# Mutational analysis of a minibinder against GatD

An arginine stood out among the nonpolar side chains of a helix in the binding site on GatD, a subunit of the glutamine-hydrolyzing lipid II isoglutaminyl synthase. It offered both a charged tip for hydrogen bonding and a long stem for packing.

Target sequence: MNVYGDRGNILCLTRRCRLRGIELEVTELEVGDALAADGFDLLFMGGAQDREQRLVGDDLSKLKGEALREAVETGVVFLSVCGGYQLAGKSYRGADGEELAGAGVFDLHTVHPGAKAKRLIGNLVARWEGGTLAGFENHGGRTYLGPGCEPLAKVVRGHGNDGQSGFEGARYKNAFGCYLHGPVLPKNPSLADRLVSLALERRFGDGTLPALEDGLEQRAHEAALRIRN

Starting 76-residue minibinder: SFRREALDLLEEHPRGSSRFSFFVVRLRRARGGPNSREARFVSRAYRFFVQFILDFLRAGRAGQERVFRRYQRRLQ

The two are predicted to dock like this:
Amino acid sequence: MNVYGDRGNILCLTRRCRLRGIELEVTELEVGDALAADGFDLLFMGGAQDREQRLVGDDLSKLKGEALREAVETGVVFLSVCGGYQLAGKSYRGADGEELAGAGVFDLHTVHPGAKAKRLIGNLVARWEGGTLAGFENHGGRTYLGPGCEPLAKVVRGHGNDGQSGFEGARYKNAFGCYLHGPVLPKNPSLADRLVSLALERRFGDGTLPALEDGLEQRAHEAALRIRN
Amino acid sequence: SFRREALDLLEEHPRGSSRFSFFVVRLRRARGGPNSREARFVSRAYRFFVQFILDFLRAGRAGQERVFRRYQRRLQ
């Protein structure tokens, strides 16, 4: 049973910010909605269903992409997960061989090796600058980083970007991409706080965060670390 | 409202895809205290969701469907 819960990432950020005296004003954009040139501090993009990938990819590359790239260049925080992560790169080649342009936030591309190839599925544990990340991965596409971005984390257990390199996700400026679901932020409070800290630093010149009581989230993190594939 | 938002968080995606989502977030100083109706709602929804995540992870593969259905019933 696969539970992804990407909207739970927004709820996580909302709760953690409110406990620190910060309110999030959250707006959801649809395909066809323009991204404003400024006036925001963090962007989140979650998955895409297979039949939506062309529409979402075209929307990102042709309509939202310029504003999204400019936002990242100016230090706006961006979190992209799974399908959103794939489409935030330069290009995506699907299982049928059809190629889509991505938003071009990350210097990376994703290639699906074909419908008969094994999906990269299971619990993913990786080391990153903030300690350990854990989540559920389930993807057919393999992601290959170019020189213009860095991996987010080094795989400890699971597959990650391509199942071979030993790396997971990507980082470029304050943009973050990963394959971690479940959703990622409630199980990895250190990542949630890194995103908030970066957004506060950019907006207010001070990213310092008082500690929170994370007992429940830390137990979820520990439970995710213990899952065997 | 709480139940509807919690049900959206419990959505199952058995084939490894999820619905597209694109969120734009602006930071503001909070005007309400930690005990406002809005703050209490967010806190309850989030705590319910993280408890679900924890129970789901601890159940292992054999118990995950039972945990998922238990939490769905609590929303009804």

The binder laid its second helix across this residue, target Arg15, and paired a strand with the target's sheet. All structures and binding effects were model predictions, and experiments might show otherwise. Each mutant was built on and compared with the reference, the best design up to that point.

## Ser43Gln + Val50Tyr + Phe68Trp

Binder Ser43 hydrogen-bonded to target Arg15, Val50 rested on target Leu216 and Glu217, and Phe68 touched target Met1 and Val3. Predicted binding by this mutant trailed that of the reference. Gln43 kept the bond and Tyr50 added one to the backbone of target Pro186, but Trp68 lost Val3 and binder Ile53 lost some packing. The larger side chains may have disturbed their neighbours.

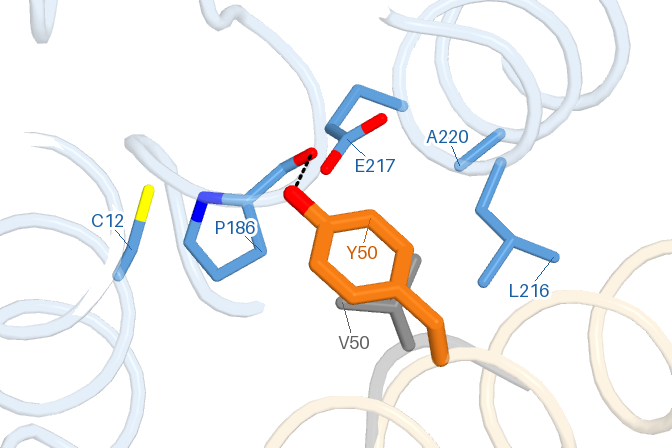
Val50Tyr beside target Pro186, Leu216 and Glu217, with the old side chain gray, the new one orange and target residues blue. These views use one predicted model apiece and draw its polar contacts as dashes; the description keeps to bonds found in a majority of the models.

## His13Phe + Pro14Tyr + Gly33Ser

In the binder's first helix, His13 lay against target Tyr4 and Pro14 grazed target Asn2, while loop residue Gly33 had no stable partner. Modelled target engagement improved, and this mutant became the reference. Phe13 packed against target Val3, Gly182 and Pro183 and formed a backbone hydrogen bond with Tyr4, whereas Tyr14 and Ser33 made only marginal contact. Seating a nonpolar ring on a nonpolar patch plausibly helped, although no mutation was tested alone.

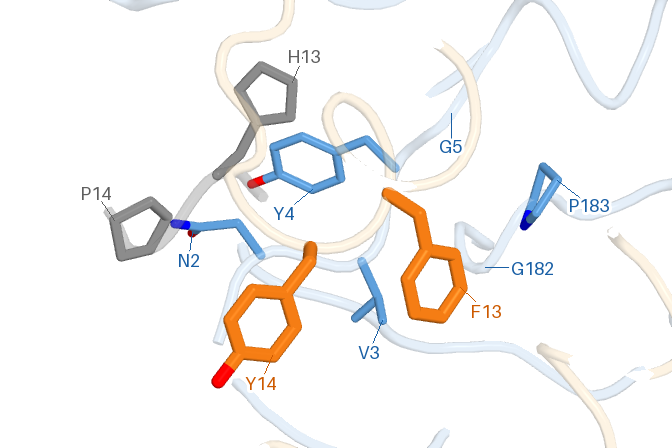
His13Phe + Pro14Tyr near target Asn2, Val3, Tyr4 and Pro183, with the old binder superposed on the new pose.

## Arg31Lys + Val42Met + Arg47Met

Binder Arg31 grazed target Glu23, Val42 brushed target Leu11 and Thr14, and Arg47 sat near the similarly charged target Arg15. With these mutations, the design was predicted to bind about as strongly, and the reference was kept. Met47 packed against target Arg15 and Leu216, Met42 remained peripheral and Lys31 lost contact. Any relief of charge repulsion was apparently small or offset.

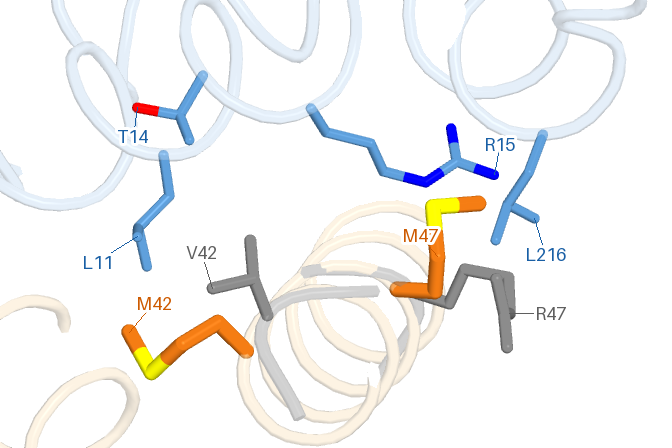
Arg47Met + Val42Met with target Leu11, Thr14, Arg15 and Leu216.

## Phe13Ile + Gln51Asn + Ile53Met

Binder Phe13 covered target Val3, Gly182 and Pro183, while Gln51 and Ile53 touched target Leu216 and Lys187, respectively. For this mutant, the model expected binding to fall. Ile13 retained only Pro183 and lost the backbone bond to target Tyr4, Asn51 scarcely reached Leu216, and Met53 added target Pro186. Isoleucine probably could not span the patch as the ring had.

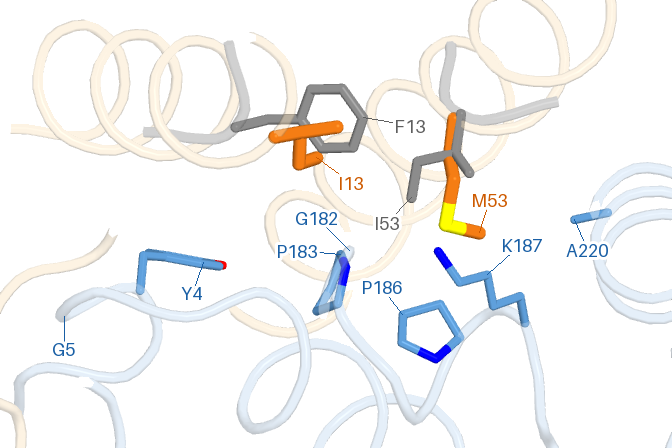
Phe13Ile + Ile53Met with target Tyr4, Pro183, Pro186 and Lys187.

## Leu9Ala + Arg28Ser

Binder Leu9 leaned on target Arg7, and Arg28, on the strand, formed a salt bridge with target Glu25. Computed binding fell short of that of the reference. Ala9 made no lasting contact, and Ser28 kept only the backbone pairing with target Glu23. The lost packing, the lost charge pair or both could have been responsible.

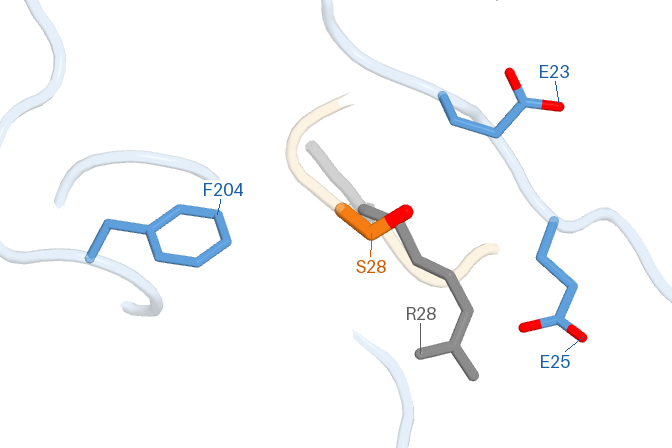
Arg28Ser beside target Glu23, Glu25 and Phe204.

## Arg15Tyr + Gln51Gly

The binder's own Arg15 just reached target Asn2, and its Gln51 rested on target Leu216. Predicted engagement was comparable to that of the reference, which stayed in place. Tyr15 remained peripheral and Gly51 only grazed Leu216, suggesting that neither original side chain contributed much.

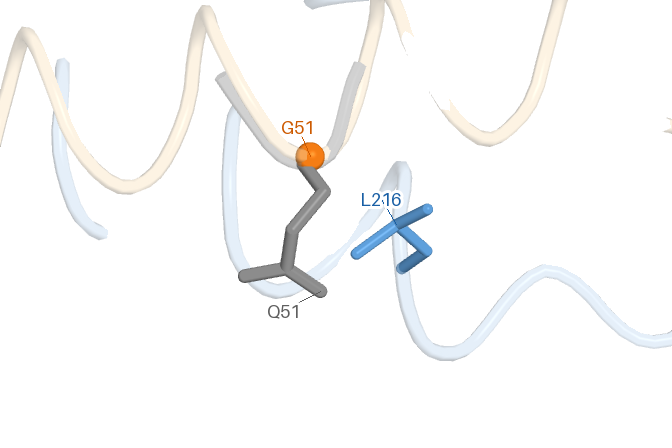
Gln51Gly beside target Leu216.

## Arg28Ile + Arg58Gln + Gln64Leu

Binder Arg28 paired with target Glu25, Arg58 lay close to target Arg219, and Gln64 brushed target Met1. So mutated, the design was expected to bind less strongly. Ile28 still touched Glu25 but could form no salt bridge, and binder Phe20 lost its backbone bond to target Gly47. These losses seemingly outweighed the removal of a like-charge pair by Gln58 and the closer packing of Leu64 on Met1.

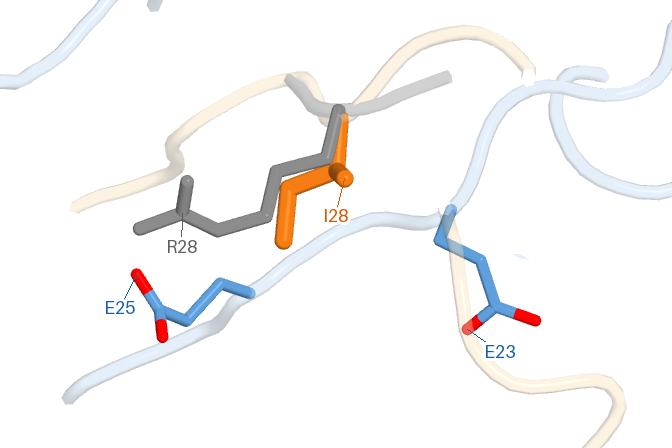
Arg28Ile beside target Glu23 and Glu25.

## Pro34Tyr + Phe49Val

Binder Pro34 skimmed target Arg18, and Phe49 spanned target Gly8 and Pro183. The model predicted a decline in binding. Tyr34 stayed marginal, while Val49 lost both partners and only brushed target Leu11. Glycine leaves room on a helix surface that a ring can fill, and valine was probably too short to do so.

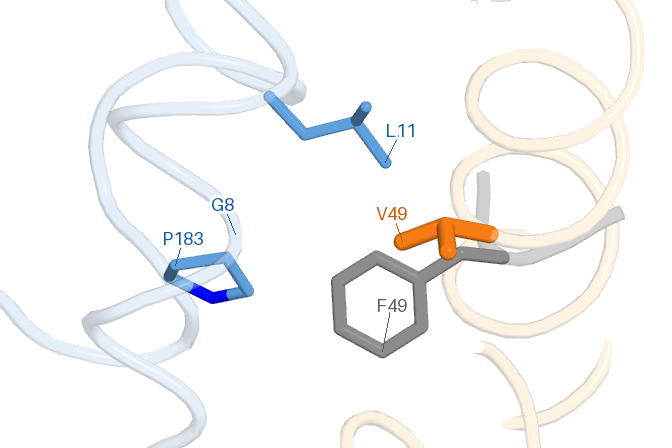
Phe49Val with target Gly8, Leu11 and Pro183.

## Glu12Asn + Ala45Asn

Binder Glu12 lay loosely along target Tyr4 to Arg7, and Ala45 just reached target Leu11. Modelled binding resembled that of the reference, so neither mutation was retained. Asn12 hydrogen-bonded to the backbone of target Gly5 and Asp6, Asn45 stayed peripheral, and binder Phe20 lost its bond to target Gly47. New hydrogen bonds replace bonds to water, which may have limited their value here.

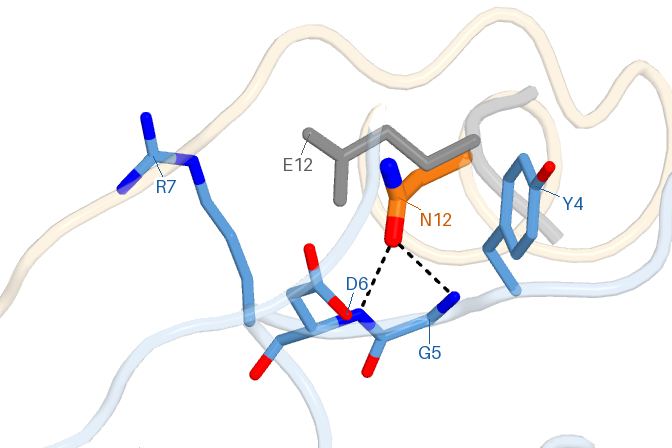
Glu12Asn along target Tyr4, Gly5, Asp6 and Arg7.

## Arg15Leu + Ser18Gln

Binder Arg15 grazed target Asn2, and loop residue Ser18 rested on target Tyr4. Computed engagement was little changed, and the reference stood. Leu15 had no stable partner, while Gln18 moved to target Gly47 and made a backbone hydrogen bond with target Gln49. The loop appeared to trade one contact for others of similar worth.

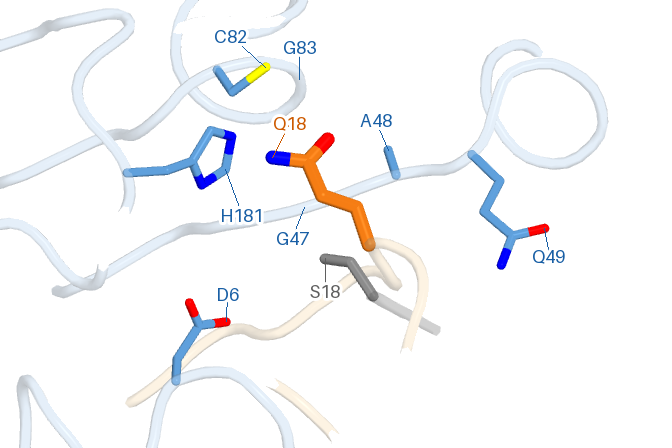
Ser18Gln near target Gly47, Ala48 and Gln49.

## Phe22Ile + Leu27Lys + Val42Leu

Binder Phe22 sat among target Leu29, Leu35, Met45, Leu60, Lys64 and Leu68. Leu27 met a second target cluster, including Ile22, Leu24, Ala199 and Leu200, and Val42 brushed target Leu11 and Thr14. With all three replaced, the design was predicted to bind less strongly. Binder Ile22 packed against only Met45 and Lys64, Lys27 left most of its cluster, and Leu42 settled on Leu11. Underfilling one hydrophobic pocket and bringing charge to another were both likely costs.

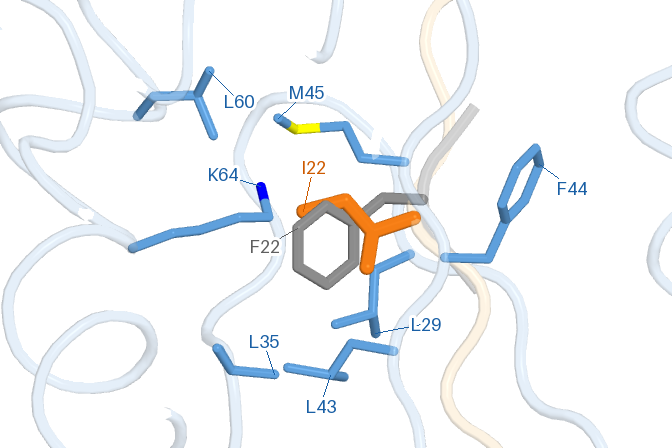
Phe22Ile among target Leu29, Leu35, Met45, Leu60 and Lys64.

## Arg31His + Gly32Tyr

In the loop after the binder's strand, Arg31 lightly touched target Glu23 and Gly32 had no regular partner. For this pair, the model expected binding to weaken. His31 lost contact, Tyr32 packed against and hydrogen-bonded to Glu23, and binder Phe49 left target Gly8. The contacts did not clearly explain the result, though the loop may have needed glycine's flexibility.

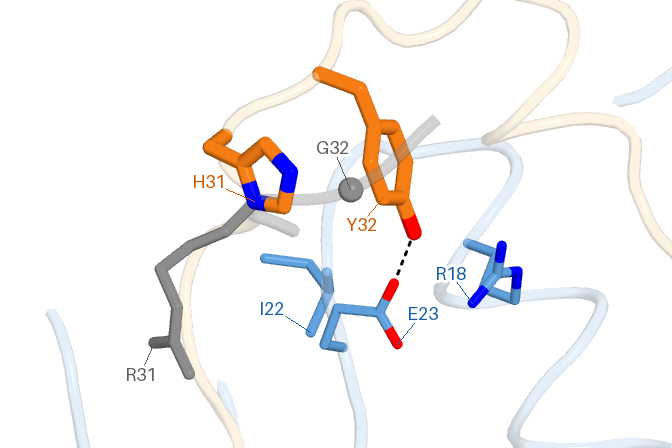
Gly32Tyr + Arg31His near target Arg18, Ile22 and Glu23, with the old binder superposed on the new pose.

## Leu9Ala + Leu27Asn

Binder Leu9 leaned on target Arg7, and Leu27 filled the cluster around target Leu24, Ala199 and Leu200. Predicted binding trailed that of the reference by a wide margin. Ala9 lost its contact, and Asn27 kept backbone bonds to target Asp41 and Arg203 but none of the packing. Since Leu9Ala + Arg28Ser had cost less, a polar residue at this nonpolar site probably accounted for much of the drop.

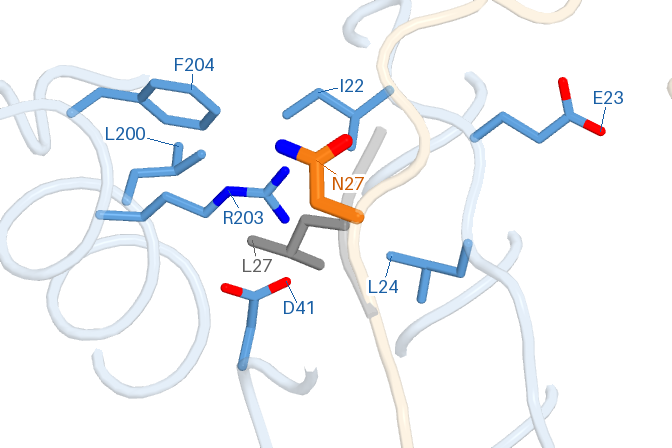
Leu27Asn among target Ile22, Leu24, Asp41, Leu200 and Arg203.

## Ser43Asn + Gln51Gly

Binder Ser43 hydrogen-bonded to target Arg15, and Gln51 rested on target Leu216. Modelled engagement improved, and this mutant became the reference. Asn43 kept the bond and also reached target Leu19, Gly51 only grazed Leu216, and binder Arg26 gained contacts with target Thr27 and Phe40. Gln51Gly had made little difference alongside Arg15Tyr, so Asn43 was the likelier contributor, though it was never tested alone.

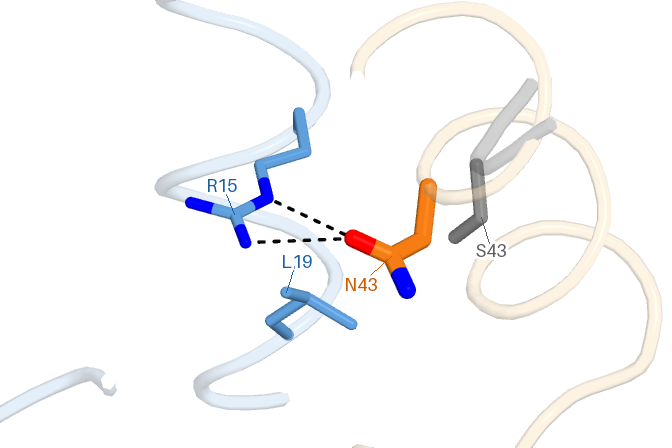
Ser43Asn beside target Arg15 and Leu19.

## Ala45Phe + Tyr46Leu + Leu54Phe

Binder Tyr46 lay among target Leu11, Cys12, Arg15 and Pro186 and hydrogen-bonded to target Glu217. Ala45 grazed Leu11, and Leu54 touched target Arg219 and Ala220. Once mutated, the design was expected to bind less strongly. Phe45 packed against Leu11 and Phe54 added target Ala223, but Leu46 lost Glu217. The added nonpolar contact may not have repaid the loss of the tyrosine hydroxyl.

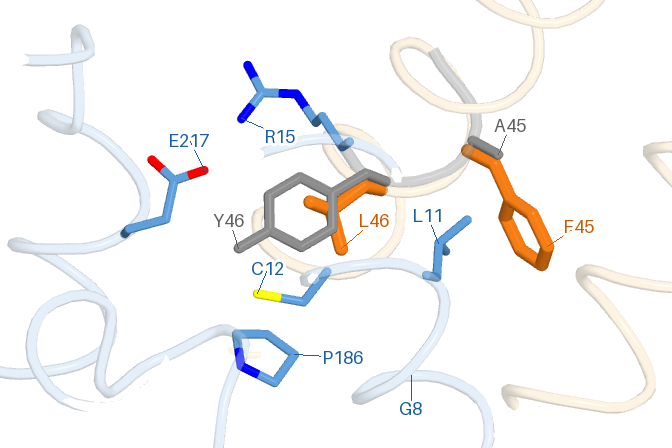
Tyr46Leu + Ala45Phe with target Leu11, Cys12, Arg15, Pro186 and Glu217.

## Leu9Gln + Val24His + Arg26Leu

Binder Leu9 touched target Arg7, Val24 faced target Leu29, Phe40 and Leu43, and Arg26 hydrogen-bonded to target Thr27 and Gly39. For this mutant, the model expected binding to fall. Gln9 made only glancing contacts, His24 brought a polar ring among nonpolar neighbours, and Leu26 lost both of those hydrogen bonds. Backbone pairing survived at both strand positions, suggesting that the cost lay in the side chains.

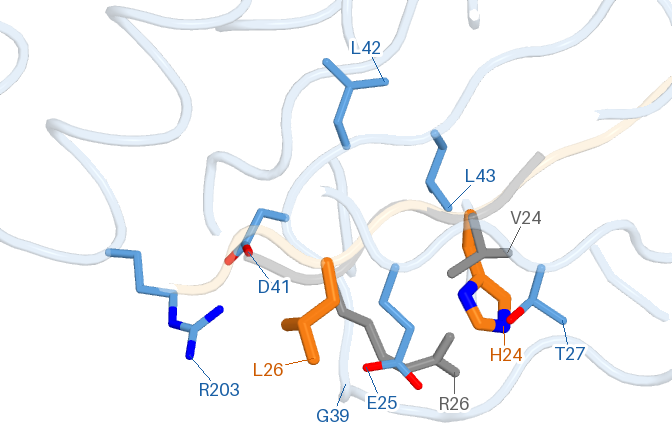
Val24His + Arg26Leu near target Glu25, Thr27, Gly39 and Leu43.

## The resulting design and the target's preferences

The best design was the Ser43Asn + Gln51Gly mutant, which also carried His13Phe + Pro14Tyr + Gly33Ser. It was predicted to bind better than the starting binder, and its interface was modelled with confidence.

Final sequence: SFRREALDLLEEFYRGSSRFSFFVVRLRRARGSPNSREARFVNRAYRFFVGFILDFLRAGRAGQERVFRRYQRRLQ

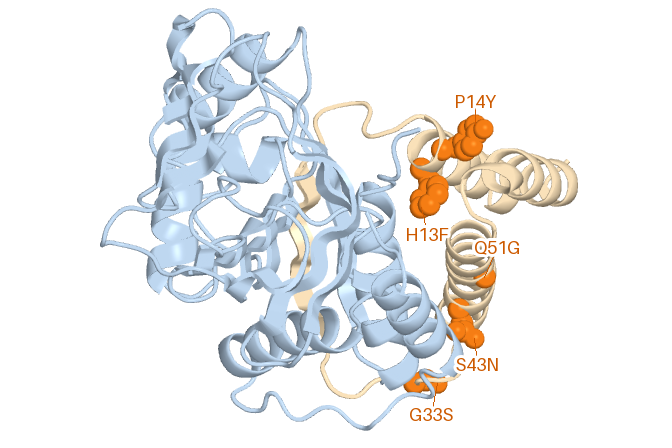
The whole final complex, with the target pale blue, the binder pale orange and side chains that differ from the start as orange spheres.

Because mutations came in groups, preferences at single positions remained inferences. The predictions favored a binder strand paired with the target's sheet and anchored by nonpolar side chains: a large ring at position 22, valine at 24 and, especially, leucine at 27. Arginines suited binder position 26, for hydrogen bonding, and 28, for a salt bridge to target Glu25.

On the binder's helices, the predictions favored phenylalanines at 13 and 49 around target Pro183, leucine at 9 against target Arg7, tyrosine at 46 bonded to target Glu217, and asparagine at 43 meeting target Arg15 and Leu19. Binder positions 15 and 51 appeared tolerant. The changes to avoid, by these predictions, were shrinking the anchors or making them polar, removing the charge at 28 and, less certainly, putting bulky rings in place of binder Gly32 or Val50.